# Reading mutations in a minibinder against a rubrerythrin domain protein

The target is a rubrerythrin diiron-binding domain-containing protein from unclassified Chlamydiota, possibly just one domain of it. Its largely helical binding site mixes hydrophobic and charged side chains.

Target sequence: MISKEDAKNYLKKMLQIEIGMYNGYKDLDLKVKDPEFKTIFQKLMKDETEHAELVRKLMDLLDKSVK

Starting 84-residue minibinder: SSEEAKEELKEMLVKLVIVVRSKADKRPLIPELLPKMPDDIEDIDPESFEDNFFGGGGNGDDFDEVTSPEVLEDVIDYFYEELL

Backbone model:
């Protein structure tokens, strides 16, 4: 079984990936002019924001755990 | 902690599985979209974009690690064994 530190590091990596994906989609949204593609990238940005929120909540639970 | 807190954690773990699946599904998205994009989007190399985009903040293998079903299972097992 993995350690508390291993679980926390997994979540930190996931969070950095979500931030990177959000910023990548944002850069594409700024460069594309076609509204259909803008809609796609803006939806993907929203998804990553929601994913990051979930991951932060799980990290907070680990930080507050006495185990 | 209360039964309600434990049920909330279980729900968050289910959502984490969904998040991991969503990321794995998005890995091919940009190569599928690039042929459909207007010609005015210049110089996007799908492989370079994917490396910069999904390799953020670490050793470049982090995306593969966090989307691995085996690694995800270990993290889920930790939460079940230690917090549930």
């Amino acid at each position: 079984m993995i350690s508390k530190e291993d679980a926390k590091n997994y979540l930190k990596k996931m969070l950095q990936i979500e931030i990177g994906m959000y910023n990548g989609y944002k850069d594409l949204d700024l460069k594309v002019k076609d509204p259909e593609f803008k809609t796609i990238f803006q939806k993907l940005m929203k998804d990553e924001t929601e994913h990051a929120e979930l991951v932060r909540k799980l990290m907070d639970l680990l930080d507050k755990s006495v185990k | 902690s209360s039964e309600e807190a434990k049920e909330e954690l279980k729900e968050m773990l289910v959502k984490l599985v969904i998040v991991v699946r969503s990321k794995a599904d998005k890995r091919p998205l940009i190569p599928e979209l690039l042929p459909k994009m207007p010609d005015d989007i210049e110089d996007i190399d799908p492989e370079s974009f994917e490396d910069n985009f999904f390799g953020g903040g670490g050793n470049g293998d982090d995306f593969d690690e966090v989307t691995s079903p085996e690694v995800l299972e270990d993290v889920i097992d930790y939460f079940y064994e230690e917090l549930l």

All structures here are computed, and each mutation's effect is inferred from those predictions rather than measured. Each mutant is compared with its parent, the best design so far. Residues belong to the binder unless labelled as the target's.

## F53M/G55T

What follows from placing methionine and threonine in helix 2?

Prediction: Modelled binding is stronger, and this mutant becomes the parent. M53 keeps the phenylalanine's contacts with target M21 and Y25 and adds target G24. A flexible chain may fit the shallow surface around that glycine better than a ring does. Elsewhere, L34 meets target L28 and D62 gains a salt bridge to target K13. Position 55 makes no lasting contact, but T55 could contribute indirectly.

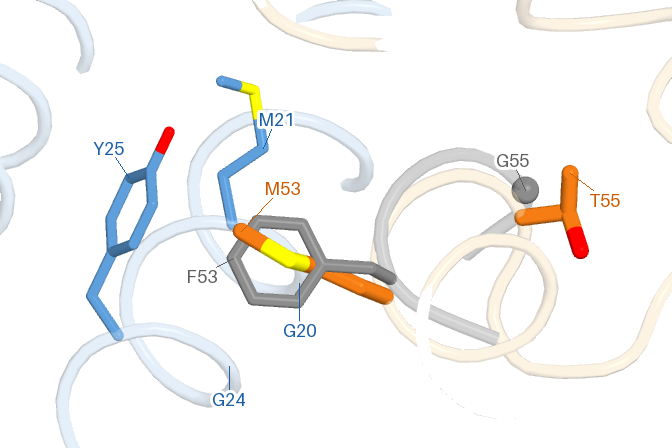
F53M/G55T beside target G20, M21, G24 and Y25, with old side chains gray, new ones orange and target residues blue. In every panel, a dashed line is a polar contact in that particular model; the text counts only contacts that most of the models share.

## V19A/L83F

How does a smaller residue in helix 1 combine with a larger one in helix 4?

Prediction: Computed binding hardly changes, so the parent stays. A19 touches target H51 as valine did, while F83 extends the leucine's contact with target L61 to target L62 and S65. The wider reach brings no net benefit in this pairing.

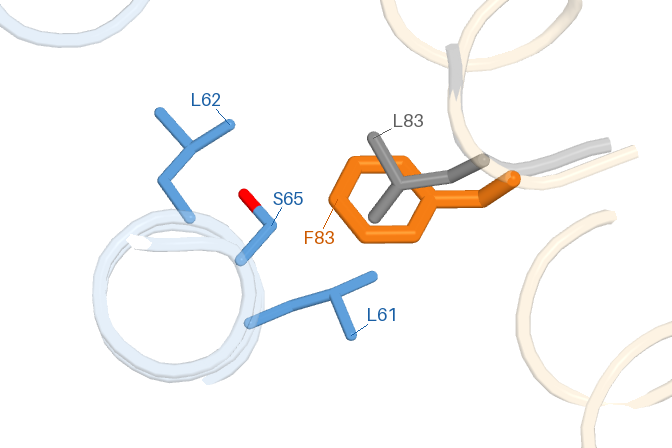
L83F with target L61, L62 and S65.

## K15R/V19A

What if alanine at 19 comes with arginine at 15?

Prediction: The mutant is expected to bind about as well as the parent, which is kept. Both helix 1 positions hold their partners, R15 against target L54 and A19 against target H51. Arginine preserves lysine's charge and long stem, which may make the exchange easy.

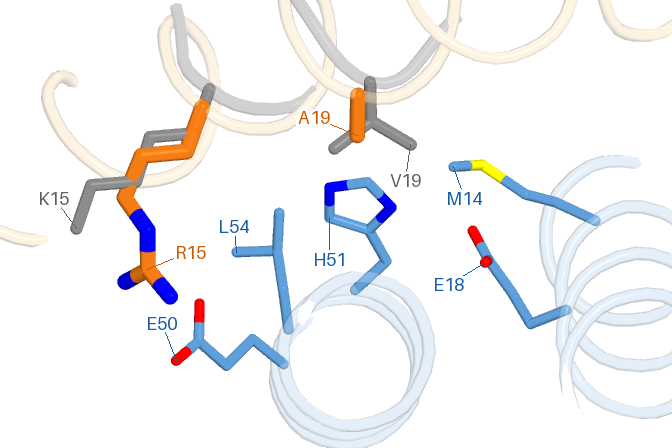
K15R/V19A near target M14, H51 and L54.

## L9D/M12W

How does helix 1 respond to aspartate and tryptophan?

Prediction: Modelled binding is far weaker, and the pair is dropped. L9 only grazed target L58 and L61, whereas D9 sets a charge against the latter. W12 retains the methionine's contacts with target L54 and K57 but loses target L58. Either a carboxylate or a bulky ring could be a poor match for this leucine-rich patch.

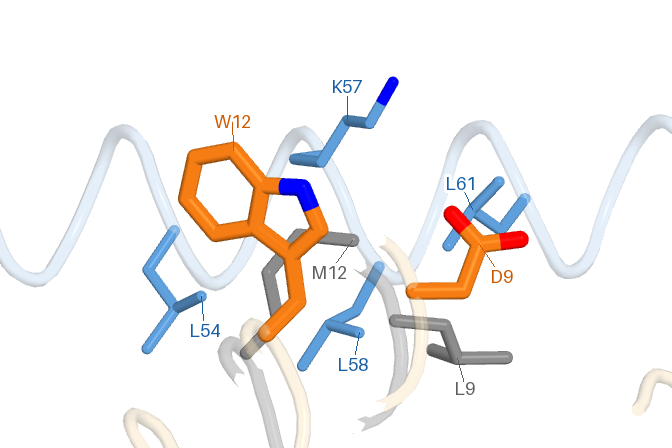
L9D/M12W with target L54, K57, L58 and L61.

## I41R/V66A

What do arginine in a loop and alanine in helix 3 do?

Prediction: They weaken predicted binding and are discarded. R41 gives up the isoleucine's contact with target K31, perhaps through charge repulsion. A66 preserves the backbone hydrogen bond to target Y10 but loses the valine's packing against target Y10, K13, M14 and I17. Both losses may matter.

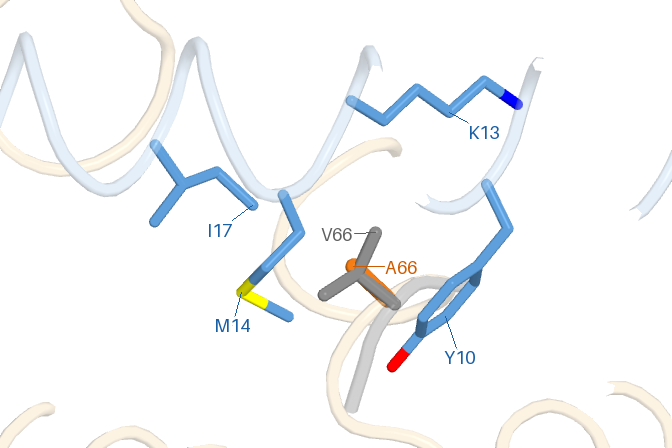
V66A among target Y10, K13, M14 and I17.

## V20I/I44P

Does anything change with isoleucine in helix 1 and proline in a loop?

Prediction: Computed binding stays level, and the parent remains. I20 rests against target M14, which valine only brushed, while P44 loses the contact I44 made with target K31. The binder also shifts, breaking the salt bridge from K26 to target E48, so gains and losses may cancel.

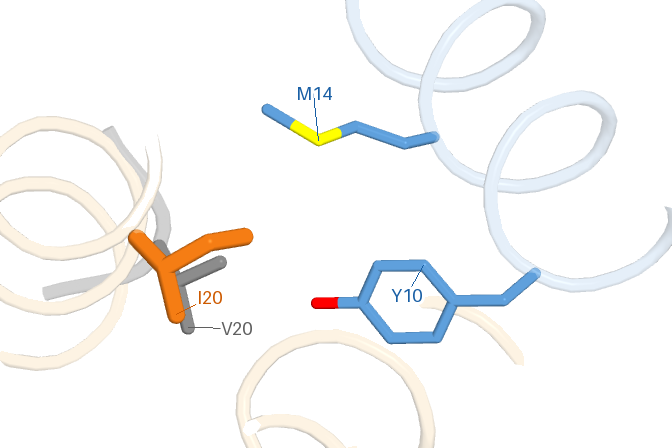
V20I beside target Y10 and M14.

## D40W/Y78P

What is the effect of tryptophan in a loop and proline in helix 4?

Prediction: Expected binding is much weaker, so neither is kept. Y78 lay across target I2, S3, K4, A7 and L62, but P78 scarcely reaches target I2. Proline may also distort the helix, consistent with F79 losing target L11. W40 moves a hydrogen bond from the backbone of target K33 to that of target K31. The lost tyrosine seems the likelier cause, though it is not tested alone.

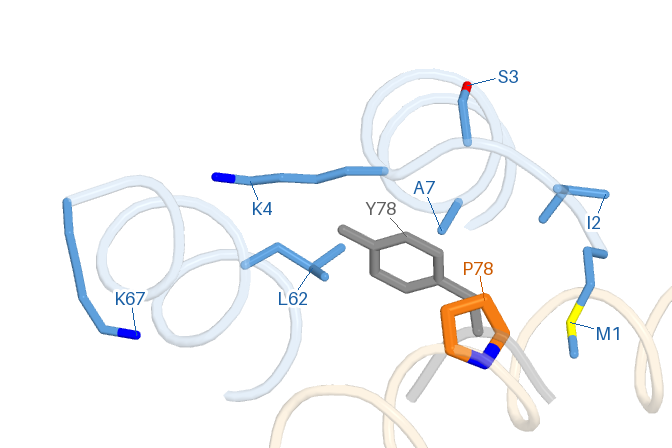
Y78P with target I2, S3, K4, A7 and L62.

## K23H/D62Y

What happens when rings replace charged residues in helices 1 and 3?

Prediction: There is little difference in modelled binding, and the parent stands. H23 trades the lysine's salt bridges with target E18 and E48 for a hydrogen bond to the former. Y62 still touches target K13, without the aspartate's salt bridge. The binder shifts, and new contacts from V19 and V20 to target M14 may compensate.

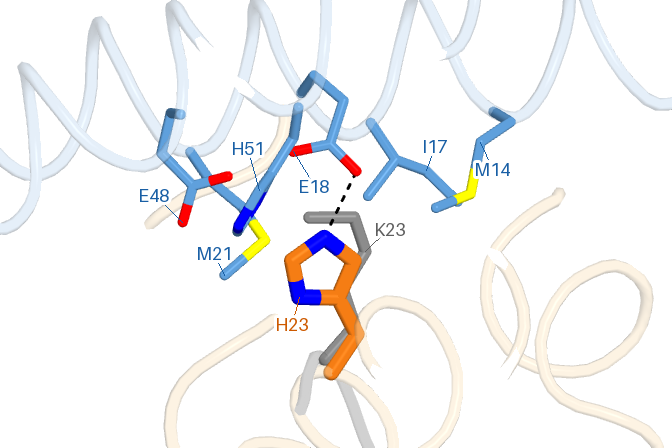
K23H near target E18, M21, E48 and H51.

## E65F/F79H

How does the binder fare with phenylalanine in helix 3 and histidine in helix 4?

Prediction: Its computed binding is far weaker, and the mutant is set aside. E65 formed a salt bridge with target K13, and F79 nestled against target L11, L58 and L62. Neither replacement holds a steady contact, and the binder moves. Polar histidine probably suits that leucine cluster poorly, although E65F may share the blame.

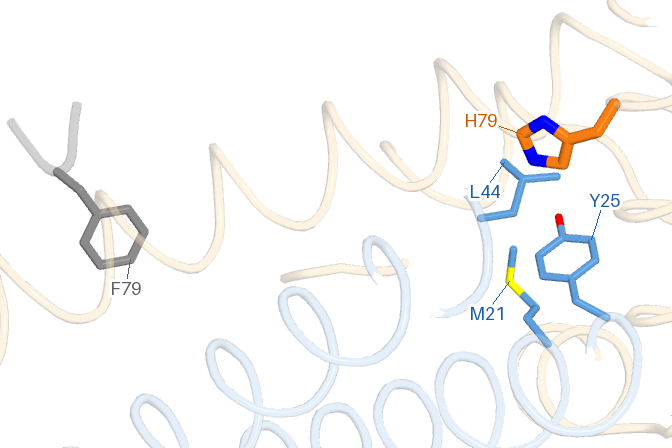
F79H, with the old binder overlaid on the new pose, and target M21, Y25 and L44.

## D74E/D77E

Does lengthening two acidic side chains in helix 4 matter?

Prediction: Modelled binding is essentially unchanged, so the parent is retained. E74 still touches target I2, and E77 still only skims target M1. With charges and partners preserved, the extra length appears to offer little.

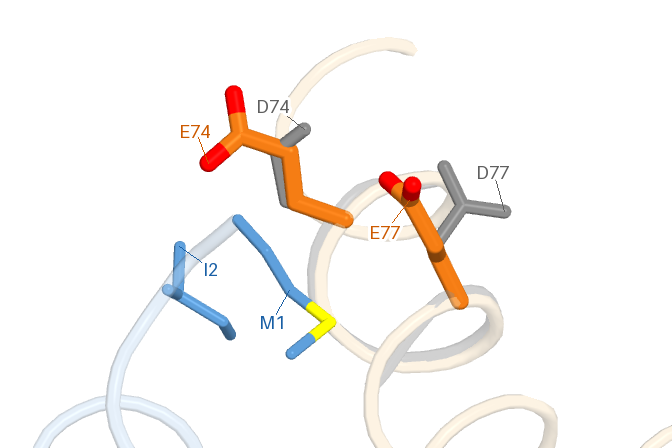
D74E/D77E beside target M1 and I2.

## M37L/D61A

What comes of leucine in a loop and alanine in helix 3?

Prediction: The pair strengthens predicted binding and is carried into the new parent. L37 keeps the methionine's contacts with target F37 and F41 while letting go of target V32. Position 61 has no steady partner before or after. The less flexible leucine may settle well on the aromatic pair, and alanine may stabilize its helix, but the contacts alone do not explain the gain.

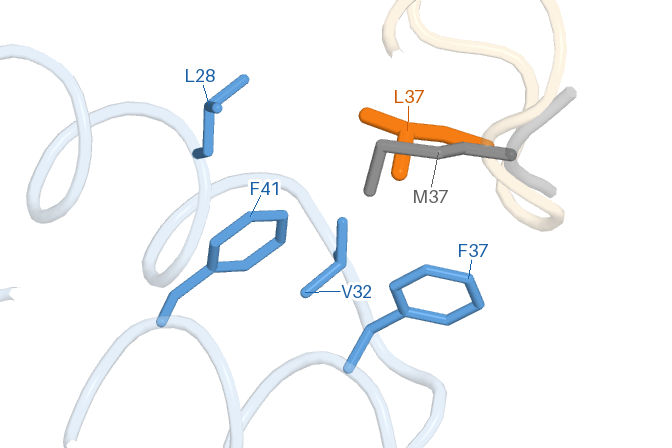
M37L with target L28, V32, F37 and F41.

## E65M/L83F

What if methionine in helix 3 accompanies phenylalanine in helix 4?

Prediction: Computed binding weakens sharply, and the parent stays. M65 lies against target Y10 and K13 but cannot form the glutamate's salt bridge. F83 touches target L61 and S65, just as leucine does in this parent, and E82 loses target M1. These modest differences leave the large drop unexplained, especially since L83F was tolerated alongside V19A.

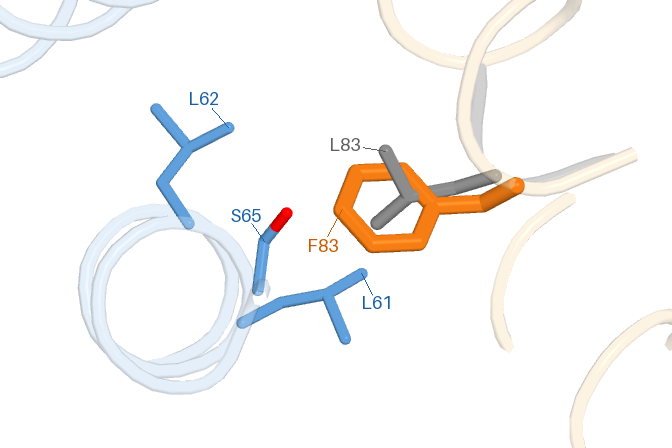
L83F next to target L61, L62 and S65.

## L37V/E81Y

How do valine in a loop and tyrosine in helix 4 compare with the parent's residues?

Prediction: They give weaker modelled binding and are not adopted. V37 loses the leucine's hold on target F37 and F41, plausibly because it is too short. Y81 touches target M1 as glutamate did, but nearby L83 loses target L61, so either mutation could contribute.

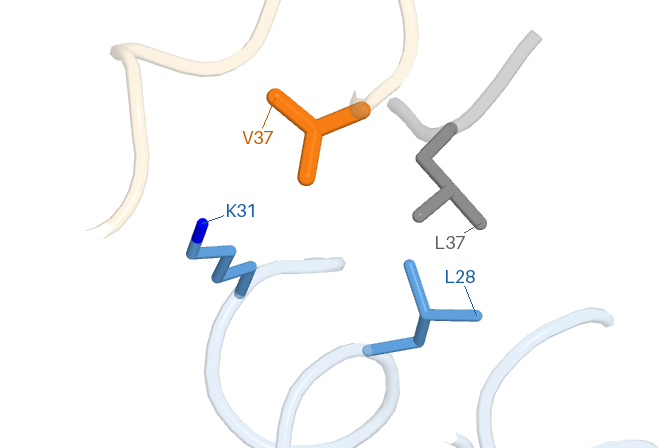
L37V, with the old binder overlaid on the new pose, and target L28 and K31.

## V19A/E65M

What results from pairing alanine at 19 with methionine at 65?

Prediction: Expected binding is about the same, leaving the parent in place. A19 keeps target H51 but loses target M14. M65 again exchanges the salt bridge for packing against target Y10 and K13. Losing that bridge therefore seems insufficient to explain the result for E65M/L83F.

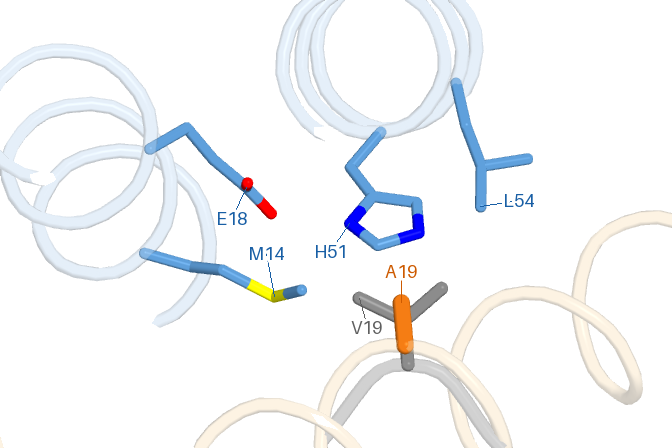
V19A near target M14, E18, H51 and L54.

## D62Q/E65V

What happens when two acids in helix 3 become neutral?

Prediction: Binding is predicted to be weaker, and the mutant is dropped. Q62 still touches target K13 and adds a hydrogen bond to target Q16, while V65 barely reaches target Y10 and K13. Both salt bridges to that lysine disappear. Earlier mutants tolerated losing one or the other, which suggests that keeping at least one helps.

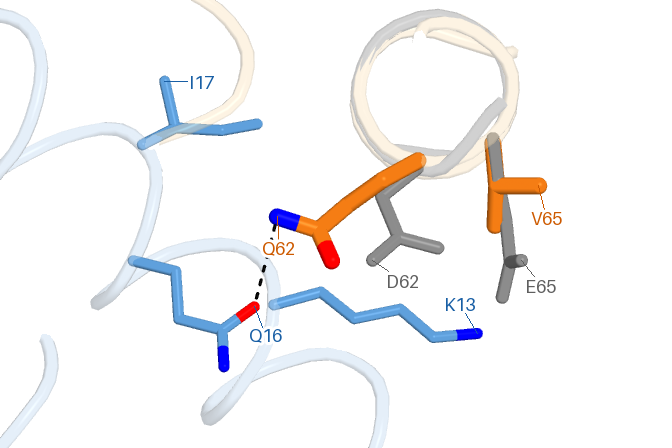
D62Q/E65V with target K13, Q16 and I17.

## E65D/F79V

What do shorter side chains in helices 3 and 4 bring?

Prediction: Weaker computed binding results, so the parent is kept. D65 retains the negative charge but no longer reaches target K13. V79 only grazes target L62, where phenylalanine engaged target L11, L58 and L62. Reach may matter as well as chemistry at both positions.

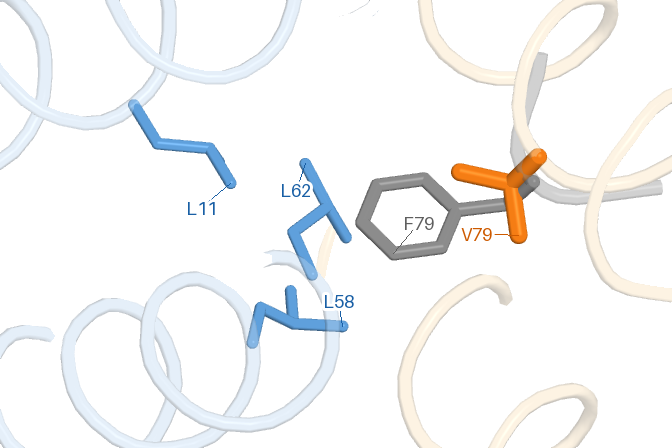
F79V with target L11, L58 and L62.

## V19L/F63K

How do leucine in helix 1 and lysine in helix 3 affect the design?

Prediction: Modelled binding is much weaker, and neither is carried forward. L19 keeps target H51 but loses target M14, a loss tolerated in V19A/E65M. K63 hardly touches target I17, on which phenylalanine rested. Replacing that hydrophobic contact with a charge is a plausible cause, though leucine's extra bulk at 19 cannot be excluded.

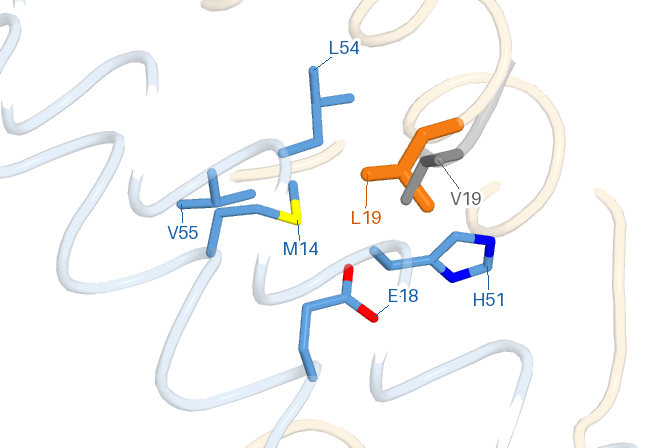
V19L near target M14, H51, L54 and V55.

## What this target wants from a binder

The best design overall carries F53M/G55T/M37L/D61A and has stronger predicted binding than the start.

Final sequence: SSEEAKEELKEMLVKLVIVVRSKADKRPLIPELLPKLPDDIEDIDPESFEDNMFTGGGNGADFDEVTSPEVLEDVIDYFYEELL

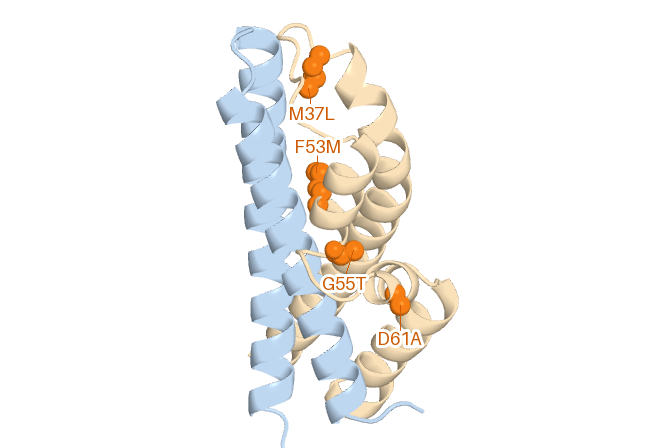
The final complex, with the target pale blue, the binder pale orange and side chains that differ from the start as orange spheres.

Because the mutations come in pairs, preferences at single positions are inferences. The predictions favor broad hydrophobic coverage: aromatic Y78 across the target's N-terminal region, F79 against target L11, L58 and L62, F63 on target I17, and V66 between target Y10 and I17. They also favor methionine at 12 along target L54 and L58, methionine at 53 over target M21, G24 and Y25, and leucine at 37 against target F37 and F41.

Among polar contacts, they favor at least one acid at 62 or 65 that reaches target K13. Positions 15, 20, 74 and 77 accept conservative changes, 19 accepts alanine, and 23 can do without its salt bridges in the pairing tried.

The predictions argue against shrinking positions 37, 66 or 79, putting proline at 78 or tryptophan at 12, and placing charged or polar side chains at 9, 63 or 79. They also disfavor combining E65M with L83F, even though each is tolerated in another pairing.